# Nanobody swaps at the surface of a Dactylosporangium DUF952 protein

## The starting interface

The starting design is a 115-residue nanobody modelled against a DUF952 domain-containing protein from Dactylosporangium. All structures and outcomes here are computed predictions, and no binding has been measured.

Target sequence: MIVYKILLPAEWAAFQRAGTFTGSPLDRADGFIHLSTAEQVHTTATRYFADEPALVVLSIDTEPFGEAIRWESNKHGTFPHLYSQLPASAVSRTRHITDRADLLGLAD

Starting nanobody: QVQLQESGGGLVQAGGSLRLSCAASGSIIDDDLLTWYRQAPGKQREWVATMFSKDWFHYASSVEGRFTLSRDNAKNTVYLQMNSLKPEDTAVYYCNLWLSGTKYWGQGTQVTVSS

The two are predicted to dock like this:
């Protein structure tokens, strides 16, 4: 199953240099990496990244992570959470987004 | 193009051990994602273990403490050491390599654990 991570461009640049991603500030505070389904990613971008002129959206296969992916609920729905670092090798596609409408109907 | 070949399957009594091998052609194993899955007849494929790097391994809770990943860089081979085998470990075991957005699969090796 493919899920998505929304990054700021500077976070993506740091991820590429390090080879692993340890989380955005919120991810580190919560103790897991926040991910989105194809149906959730547009809403997440508009809700939490409204003022950002550009985003990087990563496609990630959940299967290699196994039990480190947990589907957990909050008031907004049930979301995939990654209880692990994210290696660059797990990223199957990178999208550079300046129009959030381009996040509607993602297929991988 | 990467090719993967599993070997080391067979018939073993419960409590016994097997070591599976996943040999890769021309791939770099360090920092590549190599994953073991298993599939019993009539069931969905089940995640078993992943090597994210030489020092970073995850195991399914059903196999943790019994199964161990390791690597031989000279042979371009990843091993799954399976100890204390149980009848419920009976399945075809597949290795999978995730490389640059492409998945490569082996053909599988049969493991049968008799009681």
């Amino acid at each position: 199953m493919i899920v998505y991570k929304i990054l700021l461009p500077a976070e993506w640049a740091a991820f590429q240099r390090a080879g692993t991603f340890t989380g955005s500030p919120l991810d580190r505070a919560d103790g897991f990496i926040h991910l989105s389904t194809a149906e959730q990613v547009h809403t997440t971008a508009t809700r939490y990244f409204a003022d950002e002129p550009a985003l990087v959206v990563l496609s990630i296969d959940t299967e290699p992570f196994g039990e480190a992916i947990r589907w957990e609920s909050n008031k907004h729905g049930t979301f995939p959470h990654l209880y692990s670092q994210l290696p660059a090798s797990a990223v199957s596609r990178t999208r550079h987004i300046t129009d959030r409408a381009d996040l509607l109907g993602l297929a991988d | 193009q990467v090719q993967l070949q599993e070997s080391g399957g067979g018939l073993v009594q419960a409590g016994g051990s097997l070591r599976l091998s996943c040999a890769a052609s021309g791939s770099i194993i360090d920092d590549d994602l190599l994953t073991w899955y298993r599939q019993a007849p009539g069931k969905q494929r089940e995640w078993v273990a992943t090597m994210f790097s030489k020092d970073w391994f995850h195991y399914a809770s059903s196999v943790e403490g019994r199964f161990t990943l390791s690597r031989d860089n000279a042979k371009n081979t990843v091993y799954l050491q399976m100890n204390s085998l149980k009848p419920e470990d009976t399945a075809v075991y597949y290795c999978n390599l995730w490389l640059s957005g492409t998945k490569y699969w082996g053909q599988g090796t049969q493991v049968t654990v008799s009681s």

Numbering is sequential along each chain rather than by an antibody scheme.

The nanobody sits over the target's helical Pro64 and Phe65. In CDR2, Thr50 touches Pro64 and hydrogen-bonds to its backbone, Phe52 covers Pro64, Phe65 and Pro87, and Trp56 rests against target Gln85 and Pro87. In CDR1, Leu33 meets target Pro64, Ser89 and Ala90, while the Asp31 backbone bonds to Ser89.

Framework Trp47 lies along target Gly66 and Glu67, and framework Ser61 hydrogen-bonds to that glutamate. In CDR3, Trp98 leans on target Asp61, and Lys103 forms salt bridges with Asp61 and Glu63.

Each trial applies swaps to the template, the best design so far, and is compared with it.

## CDR2 and the flanking loops

Trial 1, p.Lys54Glu + p.Asp55Glu, comes out far behind in the prediction, with no reliable placement on the target. Neither original CDR2 residue holds a lasting contact. Added negative charge may disfavor this acidic site, but the contacts offer no explanation.

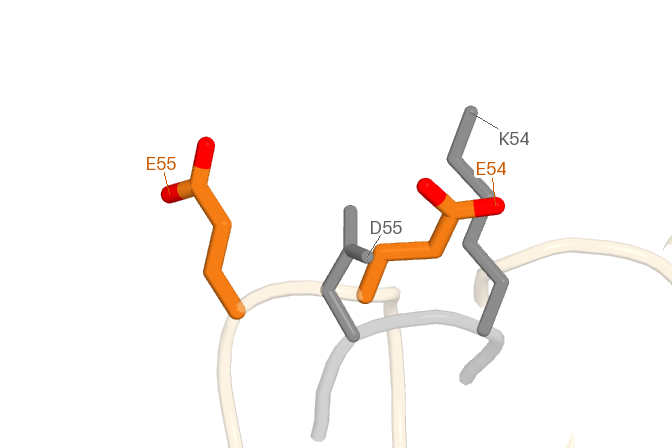
Close-up of p.Lys54Glu + p.Asp55Glu, with no target residue near enough to draw; close-ups show old side chains in gray, new ones in orange and target residues in blue. Dashes in these pictures mark polar contacts in a single prediction; the discussion ignores those that don't recur across predictions.

In trial 2, p.Asp31His + p.Trp56His is much less likely to bind, by the model, and its position is uncertain. Asp31 bonds to target Ser89 through its backbone, whereas Trp56 offers a broad ring to Gln85 and Pro87. Smaller, more polar histidine may cover that patch poorly, though either swap could be responsible.

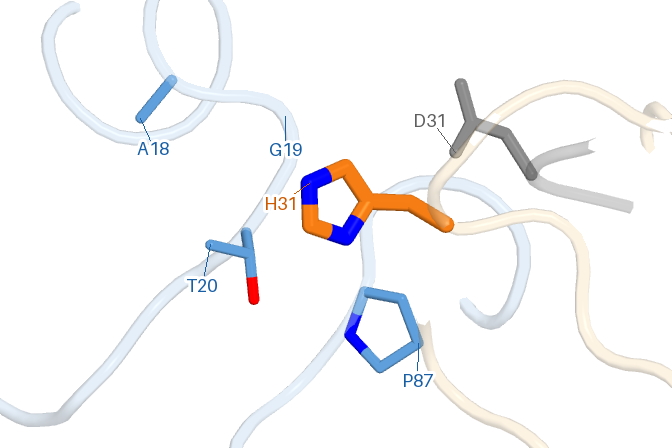
The p.Asp31His site with target Ala18, Gly19, Thr20 and Pro87.

The prediction puts trial 3, p.Trp56Leu + p.Trp98Lys, behind the template. Leu56 keeps the contacts with target Gln85 and Pro87, but Lys98 gives up Asp61 and only grazes the stretch from Ser89 to Ser92. Binder His58 gains a hydrogen bond to target Ser84, which may not offset losing the Asp31 bond to Ser89 and the Lys103 bridge to Glu63.

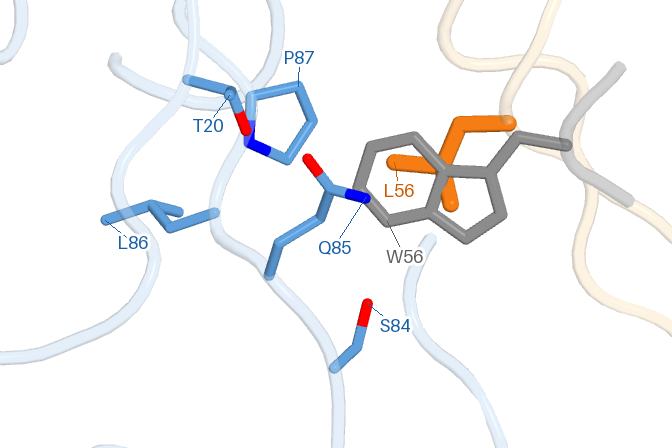
The p.Trp56Leu swap beside target Thr20 and Ser84 through Pro87.

Trial 4, p.Thr50Ser + p.Tyr59Leu, falls far behind in the prediction. Ser50 retains the backbone hydrogen bond to target Pro64 but loses the nonpolar contact, probably for want of threonine's methyl group. Leu59 drops tyrosine's faint touch on target Glu67, and binder Leu33 comes away from Ser89 and Ala90.

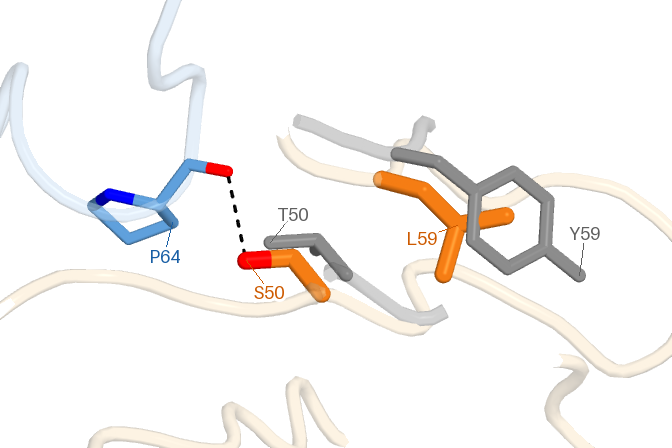
The p.Thr50Ser + p.Tyr59Leu swaps, with target Pro64.

With p.Trp56Leu + p.His58Leu + p.Gly101Asn, trial 5 is about as likely to bind as the template, by the model. Leu56 preserves tryptophan's contacts, and Leu58 settles against target Phe65 and Ser84, which histidine only brushes. Asn101 hydrogen-bonds to the target's Ser92 backbone, and binder Trp47 to that of Pro64. These additions bring no clear predicted gain, so the starting design remains the template.

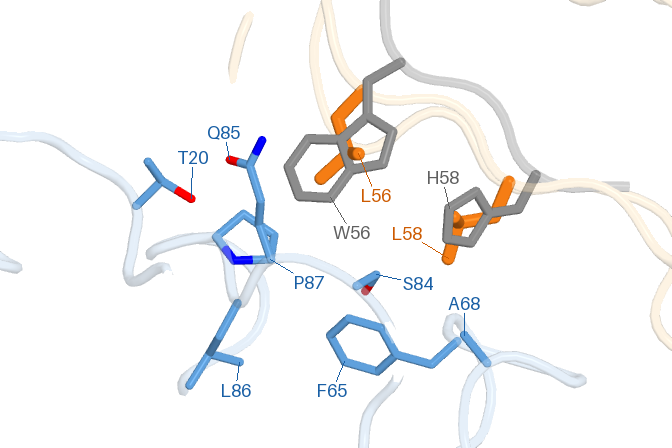
The p.Trp56Leu + p.His58Leu swaps near target Phe65, Ala68, Ser84, Gln85 and Pro87.

## The surface around target Ser89 and Ser92

Trial 6, p.Trp98Lys + p.Gly101Asn, comes out ahead in the prediction and becomes the template. Lys98 has only glancing contacts with target Asp61, Ser89, Ala90 and Ser92, but its charge may suit the acidic surroundings. Asn101 rests against Ser92, which glycine scarcely reaches. Both swaps have appeared in other combinations without a gain, so neither can take sole credit.

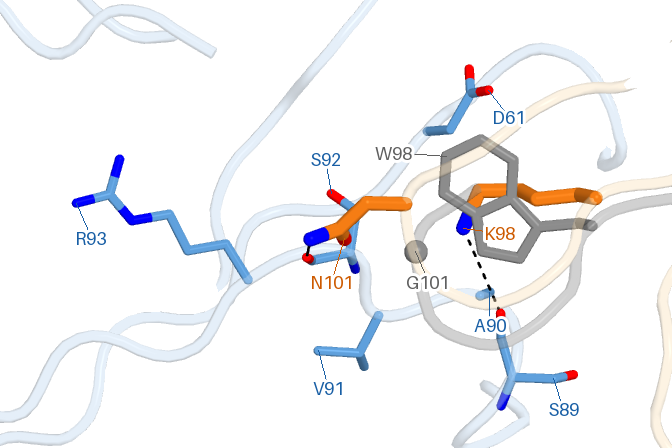
The p.Trp98Lys + p.Gly101Asn swaps beside target Asp61 and Ser89 through Arg93.

In trial 7, p.Asp31Thr + p.Leu33Ile + p.Trp56Leu is more likely to bind, by the model, and all three swaps carry forward. Each new residue keeps its predecessor's partners, including the backbone bond from position 31 to target Ser89. The gains lie elsewhere: binder Trp47 reaches target Phe65, while His58 meets Ala68 and hydrogen-bonds to Ser84. A subtle reseating of the nanobody may account for this.

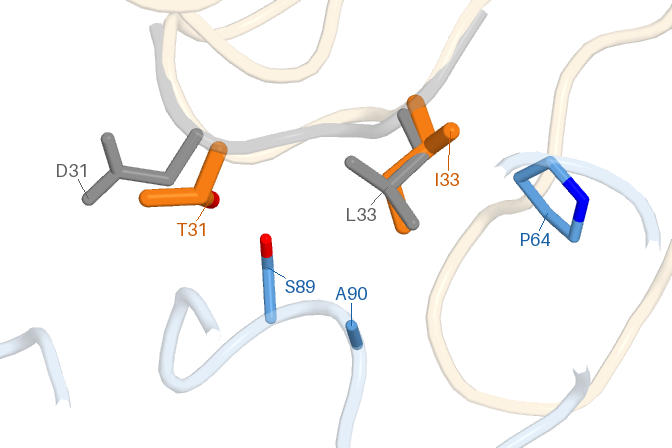
The p.Leu33Ile + p.Asp31Thr swaps with target Pro64, Ser89 and Ala90.

## Target Pro64 and the acidic patch

Trial 8, p.Thr50Tyr + p.Lys103Tyr, drops far behind in the prediction and cannot be placed with confidence. Tyrosine is probably too bulky for threonine's close fit against target Pro64. At binder position 103, it also lacks the charge that pairs with target Asp61 and Glu63.

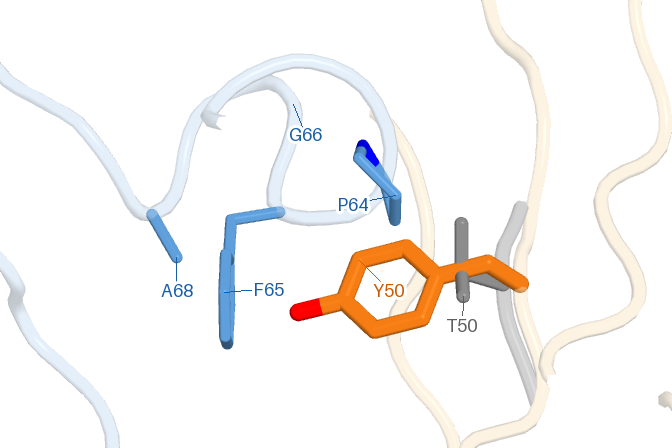
The p.Thr50Tyr variant overlaid on the earlier design's pose, with target Pro64, Phe65, Gly66 and Ala68.

For trial 9, p.Phe52Trp + p.Lys103Phe, binding is much less likely by the model, and no dependable pose emerges. Tryptophan may crowd the space that Phe52 fills among target Pro64, Phe65 and Pro87. Phenylalanine cannot replace the Lys103 salt bridges, a loss that could be enough by itself.

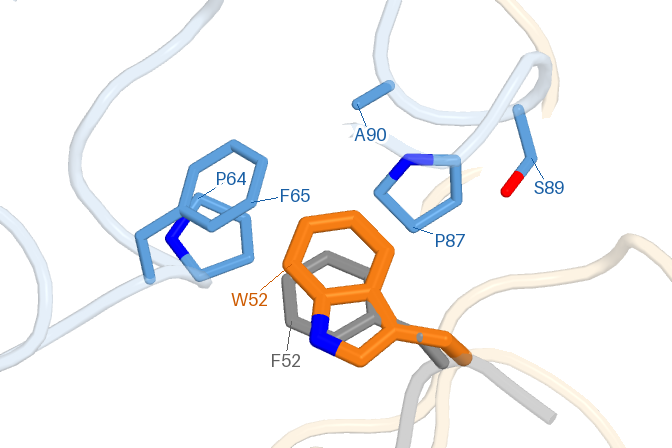
The p.Phe52Trp site among target Pro64, Phe65, Pro87, Ser89 and Ala90.

Trial 10, p.Thr35Met + p.Lys98Arg + p.Lys103Arg, comes out behind in the prediction. Met35 and Arg98 both reach target Pro64, Arg98 pairs with Asp61, Arg103 keeps lysine's bridges, and binder Tyr37 bonds to Glu63. However, binder Thr31, Ile33 and Trp47 lose their links to target Ser89, Ala90 and Phe65, respectively. The larger side chains may push the nanobody out of its seat.

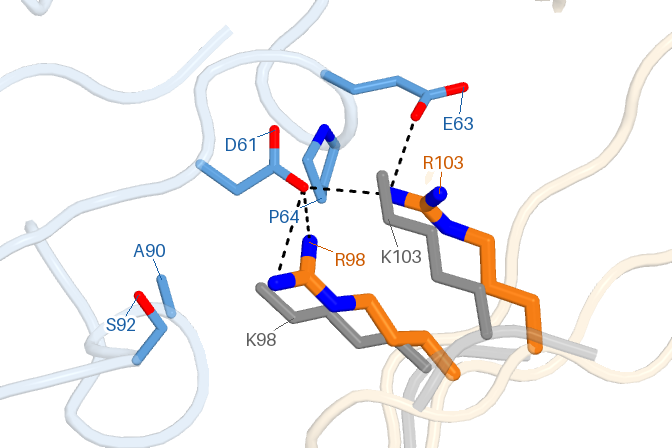
The p.Lys98Arg + p.Lys103Arg swaps facing target Asp61, Glu63, Pro64, Ala90 and Ser92.

## The CDR2 face and the interface rim

Trial 11, p.Leu56Phe + p.Asn101Phe, is less likely to bind, by the model. Phe56 meets target Gln85 and Pro87 just as leucine does. Phe101 still touches Ser92 but cannot make the backbone hydrogen bond that Asn101 forms in this template, a plausible source of the setback.

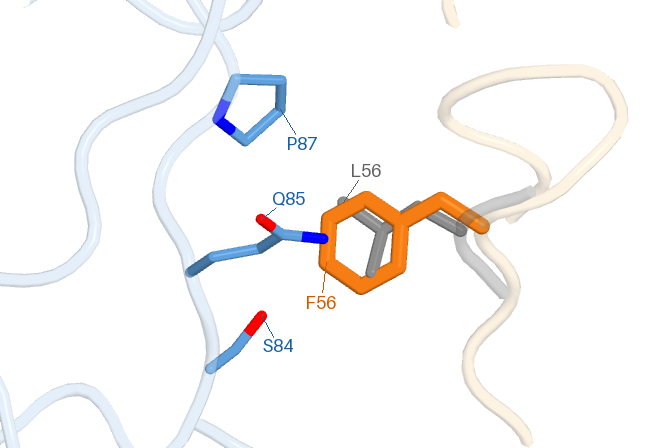
The p.Leu56Phe swap against target Ser84, Gln85 and Pro87.

The prediction leaves trial 12, p.Phe52Ile + p.His58Ile + p.Asn101Asp, far behind and without a trustworthy pose. The swaps remove the ring over target Pro64, Phe65 and Pro87, histidine's hydrogen bond to Ser84, and the amide that bonds to Ser92. Aspartate also brings negative charge toward an acidic site. These effects cannot be separated.

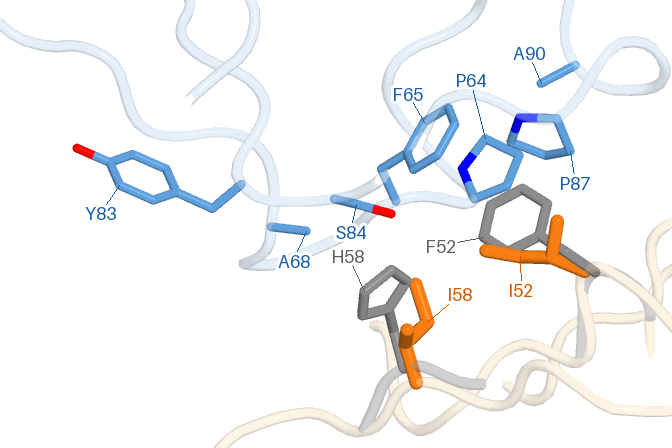
The p.Phe52Ile + p.His58Ile variant overlaid on the earlier design's pose, near target Pro64, Phe65, Ala68, Ser84 and Pro87.

Trial 13, p.Thr35Leu + p.His58Tyr, is far less likely to bind, by the model. Leu35 presses on target Pro64, and Tyr58 adds Phe65 to histidine's partners. Binder Tyr37 and Lys98 gain contacts with target Glu63 and Asp61, yet Thr31, Ile33 and Trp47 lose the same links as in trial 10. That recurrence suggests that bulk at position 35 disturbs the fit.

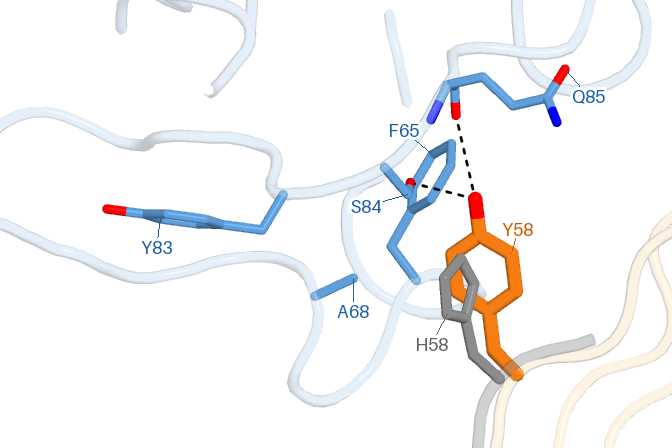
The p.His58Tyr swap beside target Phe65, Ala68, Tyr83, Ser84 and Gln85.

In trial 14, p.Phe52Leu + p.Asn101His lands far behind in the prediction. Leu52 holds target Phe65 and Pro87 but misses Pro64, and binder Leu56 slips off Pro87. His101 keeps no lasting contact with Ser92. Leucine seems a poor substitute for the flat ring, although the CDR3 loss may also contribute.

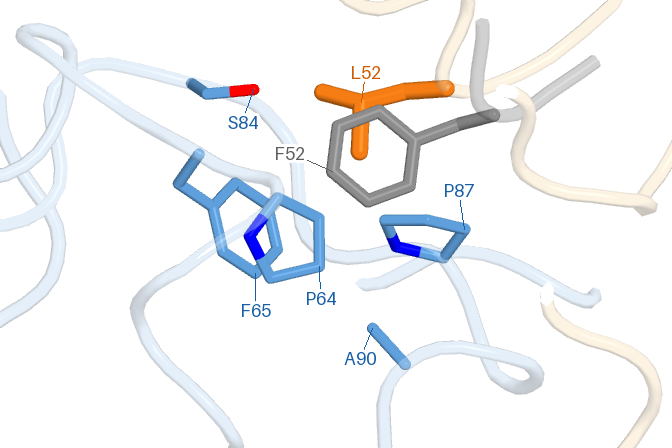
The p.Phe52Leu site with target Pro64, Phe65, Ser84, Pro87 and Ala90.

Trial 15, p.Leu56Ile + p.Tyr59Phe + p.Lys98Asn, makes binding less likely, by the model. Ile56 keeps target Pro87 but loses Gln85, Phe59 still skims Glu67, and uncharged Asn98 has no persistent partner. Binder Phe52 gains target Ala90 and a backbone bond to Ser89, while Thr31 loses its own. His58 trades Ala68 and its Ser84 hydrogen bond for Phe65, suggesting a shifted fit.

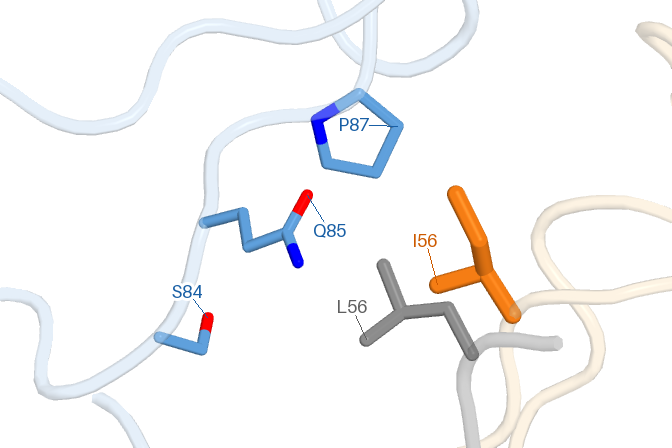
The p.Leu56Ile swap near target Ser84, Gln85 and Pro87.

With p.Phe57Lys + p.His58Leu, trial 16 moves ahead in the prediction and becomes the template. Leu58 exchanges target Ala68 and the Ser84 hydrogen bond for contact with Phe65, a natural partner for leucine, while still touching Ser84. Neither residue at position 57 engages the target steadily. Leu58 also appears in the neutral trial 5, so Lys57's charge or the earlier swaps may matter too.

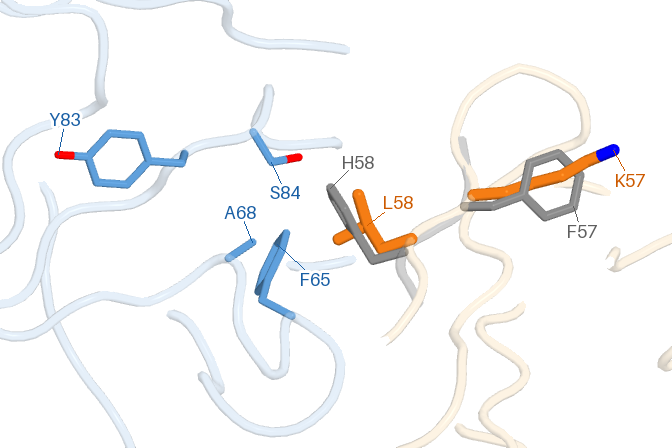
The p.His58Leu + p.Phe57Lys swaps with target Phe65, Ala68, Tyr83 and Ser84.

## Central and outlying positions in CDR2 and CDR3

Trial 17, p.Thr50Met + p.Lys103Arg, comes out far behind in the prediction, its placement unresolved. Methionine is longer than threonine and lacks a hydroxyl for the target's Pro64 backbone. Since Arg103 preserves the bridges to Asp61 and Glu63 in trial 10, Met50 is the likelier cause.

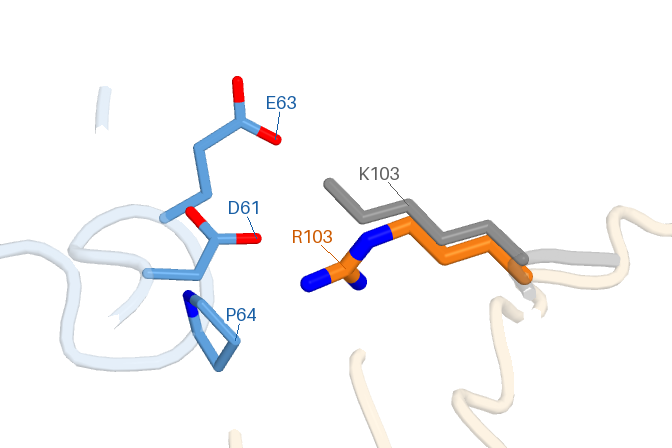
The p.Lys103Arg variant overlaid on the earlier design's pose, with target Asp61, Glu63 and Pro64.

Trial 18, p.Asp55Glu + p.Ser100Asn, finishes about level in the prediction, and the template stands. Neither position has a lasting target contact before or after. Glu55's tolerance here points toward p.Lys54Glu as the trouble in trial 1, though the templates differ.

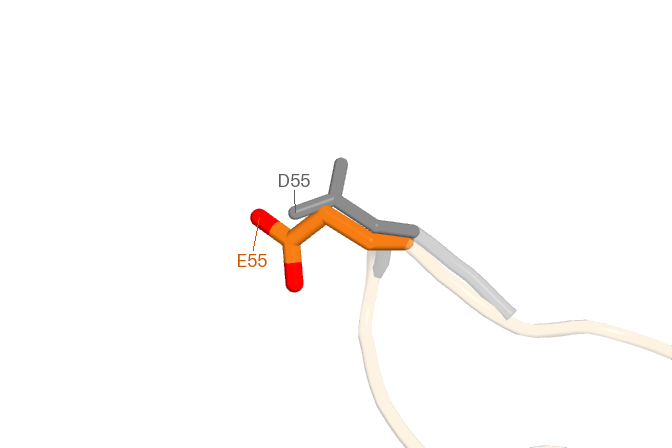
The p.Asp55Glu site, with no target residue close enough to draw.

## The interface as a whole

The best design is that of trial 16, carrying p.Asp31Thr + p.Leu33Ile + p.Trp56Leu + p.Phe57Lys + p.His58Leu + p.Trp98Lys + p.Gly101Asn. By the model, it is much more likely to bind than the starting design. Its interface is predicted with confidence, and Lys98 now forms a salt bridge with target Asp61.

Final nanobody: QVQLQESGGGLVQAGGSLRLSCAASGSIIDTDILTWYRQAPGKQREWVATMFSKDLKLYASSVEGRFTLSRDNAKNTVYLQMNSLKPEDTAVYYCNLKLSNTKYWGQGTQVTVSS

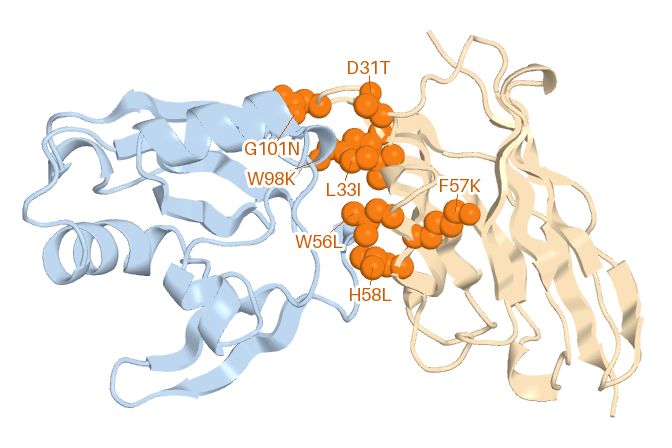
The final complex, with the target in pale blue, the binder in pale orange and side chains that differ from the start as orange spheres.

The predictions favor a close, largely nonpolar fit over target Pro64, Phe65 and Pro87. On the binder, that means a small hydroxyl-bearing threonine at 50, a phenylalanine ring at 52, and aliphatic support from Ile33, Leu56 and Leu58. Framework Trp47 and Ser61 hold the target loop around Glu67, while the Thr31 backbone bonds to Ser89. The target's Asp61 and Glu63 call for positive charge, supplied by binder Lys98 and Lys103. Asparagine suits position 101, although its Ser92 contact is not prominent in the final model.

The predictions argue against replacing binder Thr50 or Phe52, enlarging Thr35, neutralizing Lys103 or making Lys54 acidic, with the caution that each was tested alongside other swaps. They also disfavor gaining new contacts at the expense of the existing fit around target Phe65 and Ser89.